Minibinder design against a DinB family protein from Cytophagales

Target sequence: MNPAAEKPTVFTLSTLVKDYARYNQWAHETLISFLRTKPADLLEQTVPSSYPSIKLTLLHIWDTERFWLSVLQQKPAPKSYIWEGFDGTLEDILQGIVASSTEVREYIEGLSDEEITDVVEFNSPWANGIRSRAEFLHHTMTHSVYHRGQVITIGRNLGFTDAPMTDYNFYLTVRGY

Starting binder sequence: MVEPNMNDQQKHKAWAAMVDEAIEESGGKLTEDEAIELKSHALEGADMFDDPLEGARILERVLNEYLNR

Co-folded model of the target and the binder:
Amino acid sequence: MNPAAEKPTVFTLSTLVKDYARYNQWAHETLISFLRTKPADLLEQTVPSSYPSIKLTLLHIWDTERFWLSVLQQKPAPKSYIWEGFDGTLEDILQGIVASSTEVREYIEGLSDEEITDVVEFNSPWANGIRSRAEFLHHTMTHSVYHRGQVITIGRNLGFTDAPMTDYNFYLTVRGY
Amino acid sequence: MVEPNMNDQQKHKAWAAMVDEAIEESGGKLTEDEAIELKSHALEGADMFDDPLEGARILERVLNEYLNR
Repeated sequence: MNPAAEKPTVFTLSTLVKDYARYNQWAHETLISFLRTKPADLLEQTVPSSYPSIKLTLLHIWDTERFWLSVLQQKPAPKSYIWEGFDGTLEDILQGIVASSTEVREYIEGLSDEEITDVVEFNSPWANGIRSRAEFLHHTMTHSVYHRGQVITIGRNLGFTDAPMTDYNFYLTVRGY
Repeated sequence: MVEPNMNDQQKHKAWAAMVDEAIEESGGKLTEDEAIELKSHALEGADMFDDPLEGARILERVLNEYLNR
């Protein structure tokens, strides 16, 4: 469980985005703690989905957070995808996702209010645009919400019936303010 | 080979393979750094396009621009 953040004096776009990053980290940690209670072979089992196992979906989440962090920091994209030839253990994946969300949160918390609203240009074969850092950060964390939902659904197909509540409003209830 | 009934992992792998083939064909017009960037964006492209052939057509158009510059 993450320590509660201090209640902001005033709620702003910056406080919303920074707290959303704390939500994302909390949700990853909550899901990962749950998955540690499950047989490892089931986390690797093929179940039809966009990424057809819990393991592959977690690797995709991890890769995507790494990619967007590089865009936001205006650094070169990672030279290799984690899913391509990952030779670590399942535990390395579980730890890596938590570490990734912590890194994203720490990056966001280090931004000034002005930096939160600054624009970043994104150009790719499939998508182009100028968006604020706030919008890219929001996308990164919303993408993880989407795929965490897929992990839960895959888990139900594997017989997991005890997945934790990671709803955003539940997080707001338990964050300590 | 891109096929119409790919899941997102399959789409990403197929599109990354297109970039790798383009490097071999480019005679230096597509650099390794540019290819890494394109493959990284294909990660997000798999989430955006359910139709694997539409995403492939867009990527092919961009790759042809590199090959013809």

All structures and effects described here were computed with a predictive model, and none was measured.

Candidate 1. The substitution p.Leu43Lys, in binder helix 2, raised predicted affinity over the starting design. Leu43 had packed against target Asp63 and Tyr81, whereas the lysine lay against Asp63 and Phe67. A positive side chain probably suited the acidic Asp63 better than a purely greasy one, although no salt bridge was seen. This design became the running best.

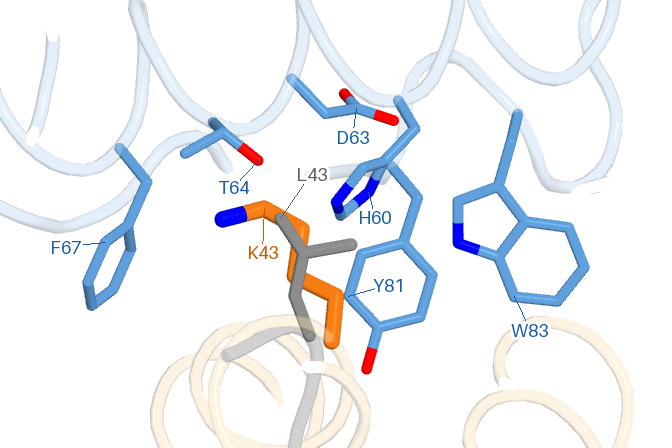
Binder p.Leu43Lys near target Asp63, Phe67 and Tyr81, with the old side chain in gray, the new one in orange and target residues in blue. In every panel, a dashed line is a polar contact in that particular model; the discussion ignores those that don't recur across predictions.

Candidate 2. With p.Ser40Trp, also in helix 2, predicted affinity rose again. The small serine had touched target Phe67 and made a backbone hydrogen bond to Tyr81. Tryptophan spread across Asp63, Phe67, Ala77, Pro78 and Tyr81 and hydrogen-bonded to the Pro78 backbone, apparently filling room between a target helix and loop. Binder Lys43 also gained a hydrogen bond to target Thr64 and traded Phe67 for Tyr81. The substitution was kept.

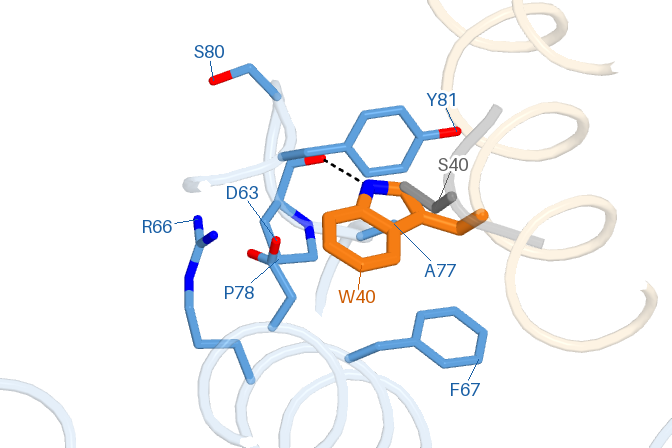
Binder p.Ser40Trp with target Asp63, Phe67, Ala77, Pro78 and Tyr81.

Candidate 3. The helix 2 pair p.Glu37Asp and p.Leu38Phe gave a much lower predicted affinity and was dropped. In the running best, Glu37 only grazed target Pro76 and Ala77, while Leu38 rested on Pro125. The variant could not be placed reliably on the target. A bulky ring may have crowded Pro125, or aspartate may have weakened the helix, but the two effects could not be separated.

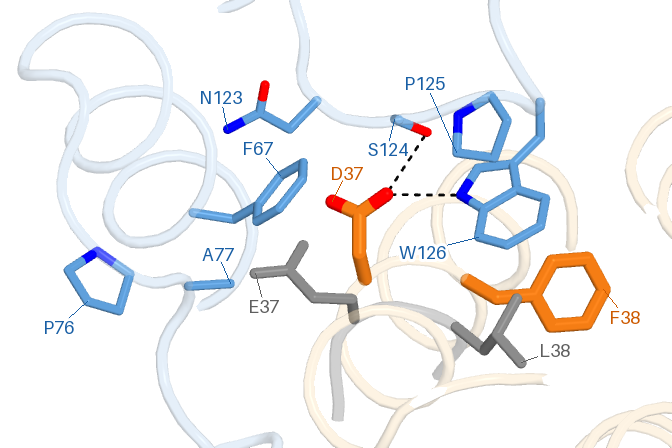
Binder p.Glu37Asp and p.Leu38Phe with target Pro76, Ala77 and Pro125.

Candidate 4. Combining p.Lys39Thr and p.Glu44Ser in helix 2 made predicted affinity fall sharply, and neither was kept. Lys39 had lain against target Tyr81, with a backbone hydrogen bond to it. Glu44 had packed on Phe67 and Trp68 and hydrogen-bonded to the latter. The model found no dependable binding mode, so the new contacts were unknown. Both replacements were shorter and less favorable to a helix, and plausibly could not reach these aromatic residues.

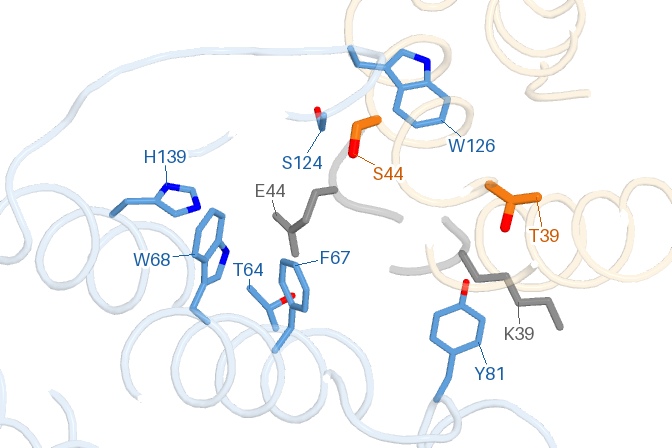
Binder p.Lys39Thr and p.Glu44Ser, overlaid on the earlier pose, with target Phe67, Trp68 and Tyr81.

Candidate 5. In helix 3, p.Ile58Leu with p.Val62Met lowered predicted affinity. Ile58 had packed against Pro125 and Trp126 of a target loop, but leucine hardly reached either. Methionine kept the Pro125 contact that valine had made. Since both new residues were still hydrophobic, the loss suggested that shape mattered here, most visibly at position 58. The running best was unchanged.

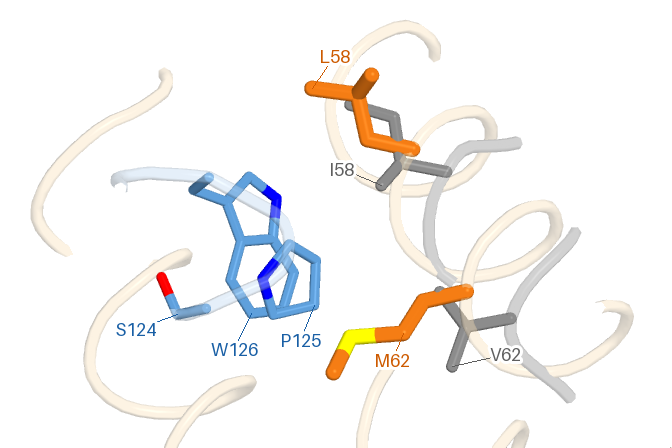
Binder p.Ile58Leu and p.Val62Met with target Pro125 and Trp126.

Candidate 6. The substitutions p.Ala42Gln in helix 2 and p.Ile58Ala in helix 3 left predicted affinity far lower. Both original residues had packed against target Trp126, and Ile58 against Pro125 too. No trustworthy pose emerged. Glutamine may have been too large and polar beside the ring, and alanine too small to replace isoleucine; either could have been responsible. Both were discarded.

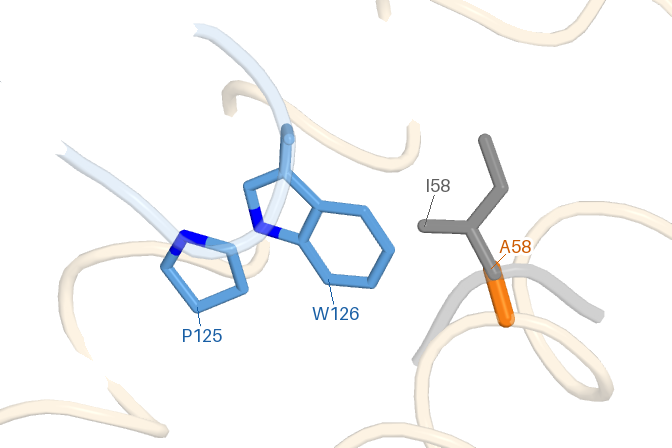
Binder p.Ile58Ala with target Pro125 and Trp126.

Candidate 7. After p.Asn7Val and p.Asp8Tyr, where a binder loop enters helix 1, predicted affinity fell steeply. Both original residues had touched target Ser50, and Asp8 also packed on Tyr51 and formed a backbone-to-backbone hydrogen bond with Ser50. The variant's placement was too uncertain to interpret. Asparagine and aspartate often stabilize the start of a helix, so replacing them may have disturbed this backbone pairing. The pair was not carried forward.

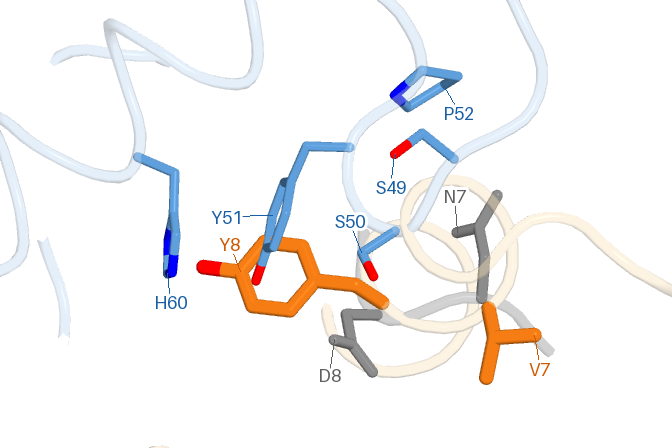
Binder p.Asn7Val and p.Asp8Tyr, overlaid on the earlier pose, with target Ser50 and Tyr51.

Candidate 8. Pairing p.Gln9Leu in helix 1 with p.Trp40Gln in helix 2 gave a far lower predicted affinity, and the running best stood. Leu9 kept the backbone hydrogen bond to target Ser50 and the packing on Tyr51 and Pro52, and added Trp83. Gln40 still hydrogen-bonded to the Pro78 backbone but packed only on Phe67. Binder Gly55 also lost its backbone hydrogen bond to target Trp126. Removal of the broad tryptophan surface was the likelier cause, though it was not isolated.

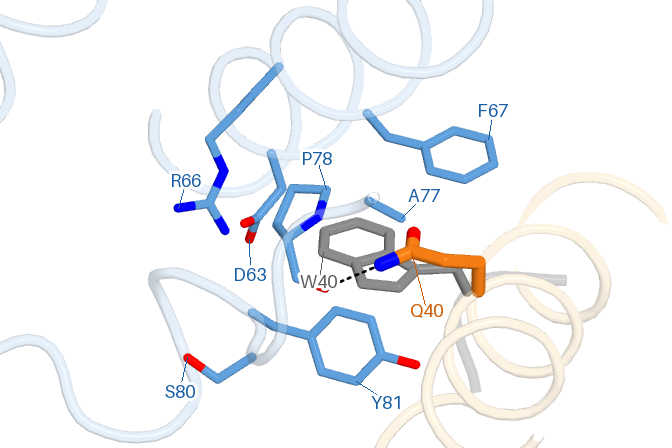
Binder p.Trp40Gln with target Asp63, Phe67, Ala77, Pro78 and Tyr81.

Candidate 9. With p.Gln9Phe in helix 1 and p.His41Asn in helix 2, predicted affinity rose. Phe9 preserved the glutamine's contacts and also reached target Leu56 and Trp83, a hydrophobic setting suited to an aromatic ring. Asn41 kept target Ser124 and Trp126 but gave up Phe122 and Pro125. Elsewhere, binder Lys39 formed a salt bridge with target Glu84 and binder Leu38 met Trp126, while some contacts disappeared, including the hydrogen bond from binder Asp47 to target His60. The added packing at position 9 may explain the gain, but neither substitution was tested alone. Both entered the running best.

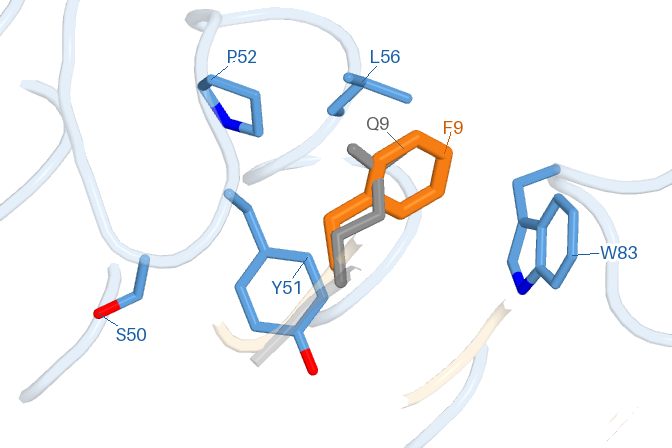
Binder p.Gln9Phe with target Tyr51, Pro52, Leu56 and Trp83.

Candidate 10. Predicted affinity was lower with p.Lys13Glu in helix 1 and p.Ile58Gln in helix 3. Glu13 packed on target Trp83 as lysine had. Gln58, however, lost Pro125 and only brushed Trp126, and binder Leu38 and Ala42 also came away from Trp126. A polar residue probably loosened this hydrophobic cluster, although the charge reversal at position 13 could have contributed. Neither was retained.

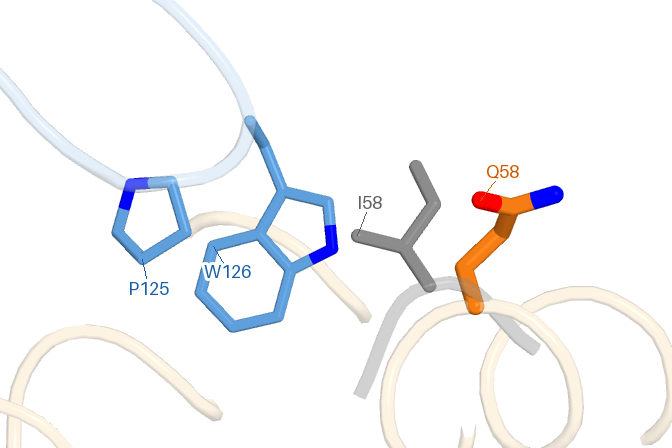
Binder p.Ile58Gln with target Pro125 and Trp126.

Candidate 11. On its own, p.Trp40Phe in helix 2 caused a large fall in predicted affinity. Phenylalanine packed on target Phe67, Pro78, Ser80 and Tyr81, but missed Asp63 and Ala77 and had no ring NH to donate to the Pro78 backbone. Binder Lys43 also lost its hydrogen bond to target Thr64. Together with the glutamine variant, this suggested that the site rewarded both the size and the hydrogen bond of tryptophan. Trp40 stayed.

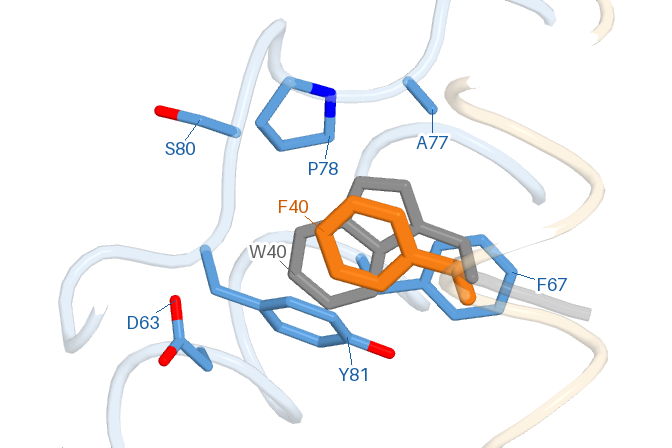
Binder p.Trp40Phe with target Asp63, Phe67, Ala77, Pro78 and Tyr81.

Candidate 12. The single substitution p.Ala42Gly in helix 2 made predicted affinity much lower and was not kept. Without the alanine methyl group, contact with target Trp126 nearly vanished. The binder shifted on the target, and its Lys43 lost Thr64 and Tyr81 while its Glu44 lost Phe67. A new salt bridge between binder Glu32 and target Lys79 did not compensate. The methyl probably helped seat the helix, and glycine's flexibility may have added to the cost.

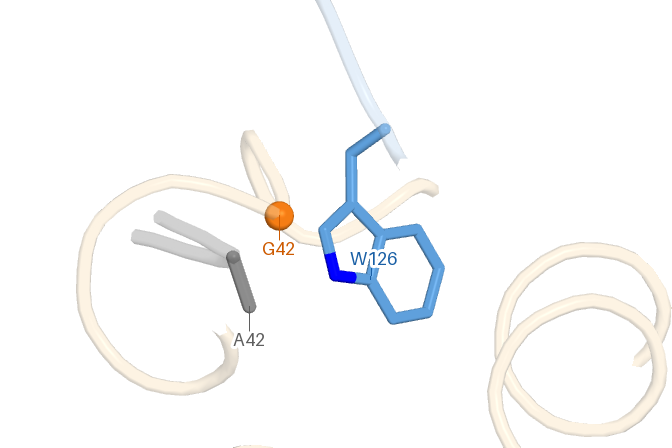
Binder p.Ala42Gly with target Trp126.

Candidate 13. With p.Val19Ile in helix 1 and p.Asn64Gln in helix 3, predicted affinity was higher. Neither position touched the target consistently, before or after. Binder Ala46 gained contact with target Trp126, and binder Met48 lost Ala127, but these changes did not clearly explain the result. Both new residues favor helices more than the old ones, so an indirect effect on the fold was possible. The running best took on both.

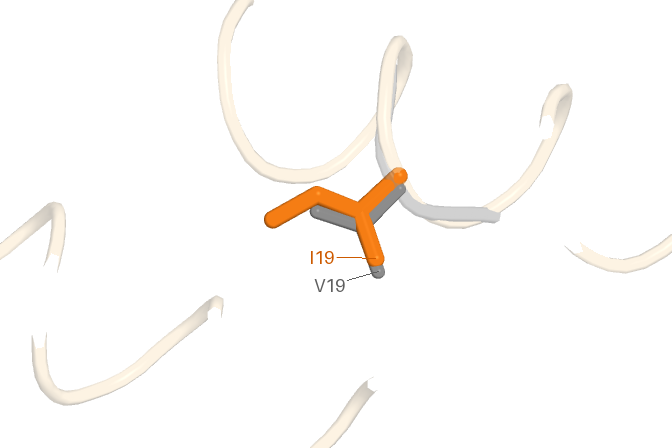
Binder p.Val19Ile, with no target residue near enough to be drawn.

Candidate 14. Two helix 3 substitutions, p.Ala56Gln and p.Ile58Gln, lowered predicted affinity and were set aside. Position 56 had no lasting target contact with either residue. Gln58 packed on target Trp126 but no longer on Pro125, and the backbone hydrogen bond from binder Gly55 to Trp126 was lost. Every replacement of Ile58 had accompanied a fall, which pointed to a preference for isoleucine, though each came with a second substitution.

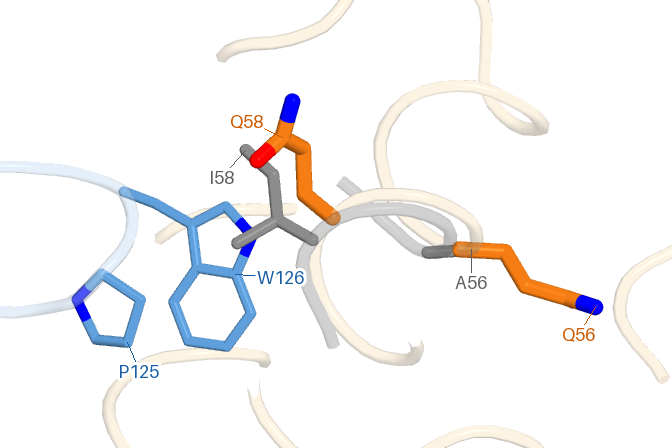
Binder p.Ala56Gln and p.Ile58Gln with target Pro125 and Trp126.

Candidate 15. The helix 2 substitution p.Ile36Val left predicted affinity essentially unchanged. Valine packed against target Lys79 just as isoleucine had, so the extra carbon appeared to add little. The running best kept Ile36.

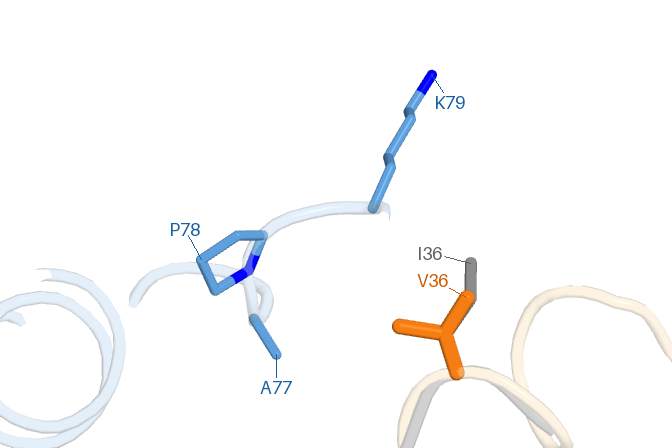
Binder p.Ile36Val with target Ala77, Pro78 and Lys79.

The best design overall was candidate 13, carrying p.Gln9Phe, p.Val19Ile, p.Ser40Trp, p.His41Asn, p.Leu43Lys and p.Asn64Gln. Its interface was modelled with confidence, and its predicted affinity was far higher than that of the starting design.

Final binder sequence: MVEPNMNDFQKHKAWAAMIDEAIEESGGKLTEDEAIELKWNAKEGADMFDDPLEGARILERVLQEYLNR

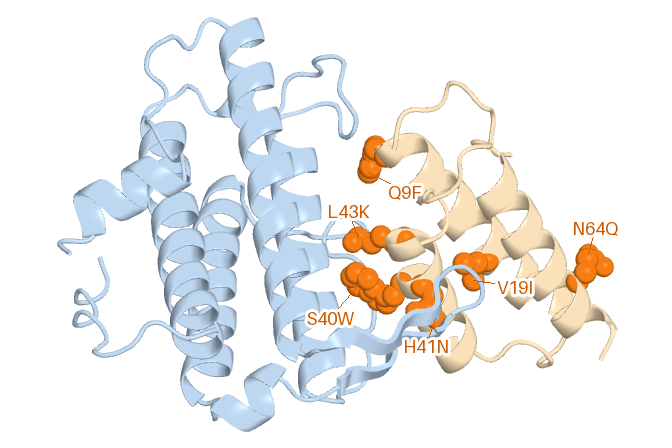
The final complex, with the target in pale blue, the binder in pale orange and the side chains that differ from the start as orange spheres.

The predictions favored a binder that held three parts of this target. Around target Asp63, Phe67 and the Ala77 to Tyr81 loop, they favored tryptophan at binder position 40, for broad packing and a hydrogen bond, and lysine over leucine at 43. At target Pro125 and Trp126, they favored closely fitted hydrophobic residues, with alanine at binder position 42 and, less certainly, isoleucine at 58. Near target Ser50, Tyr51, Leu56 and Trp83, they favored backbone hydrogen bonds from binder positions 8 and 9, and probably an aromatic ring at 9.

The changes to avoid, by the same predictions, were smaller residues at binder position 40, glycine at 42 and probably polar or differently shaped residues at 58. Paired results also argued for keeping binder Asn7 and Asp8, Glu37 and Leu38, and the long side chains of Lys39 and Glu44. Binder position 36 accepted either isoleucine or valine.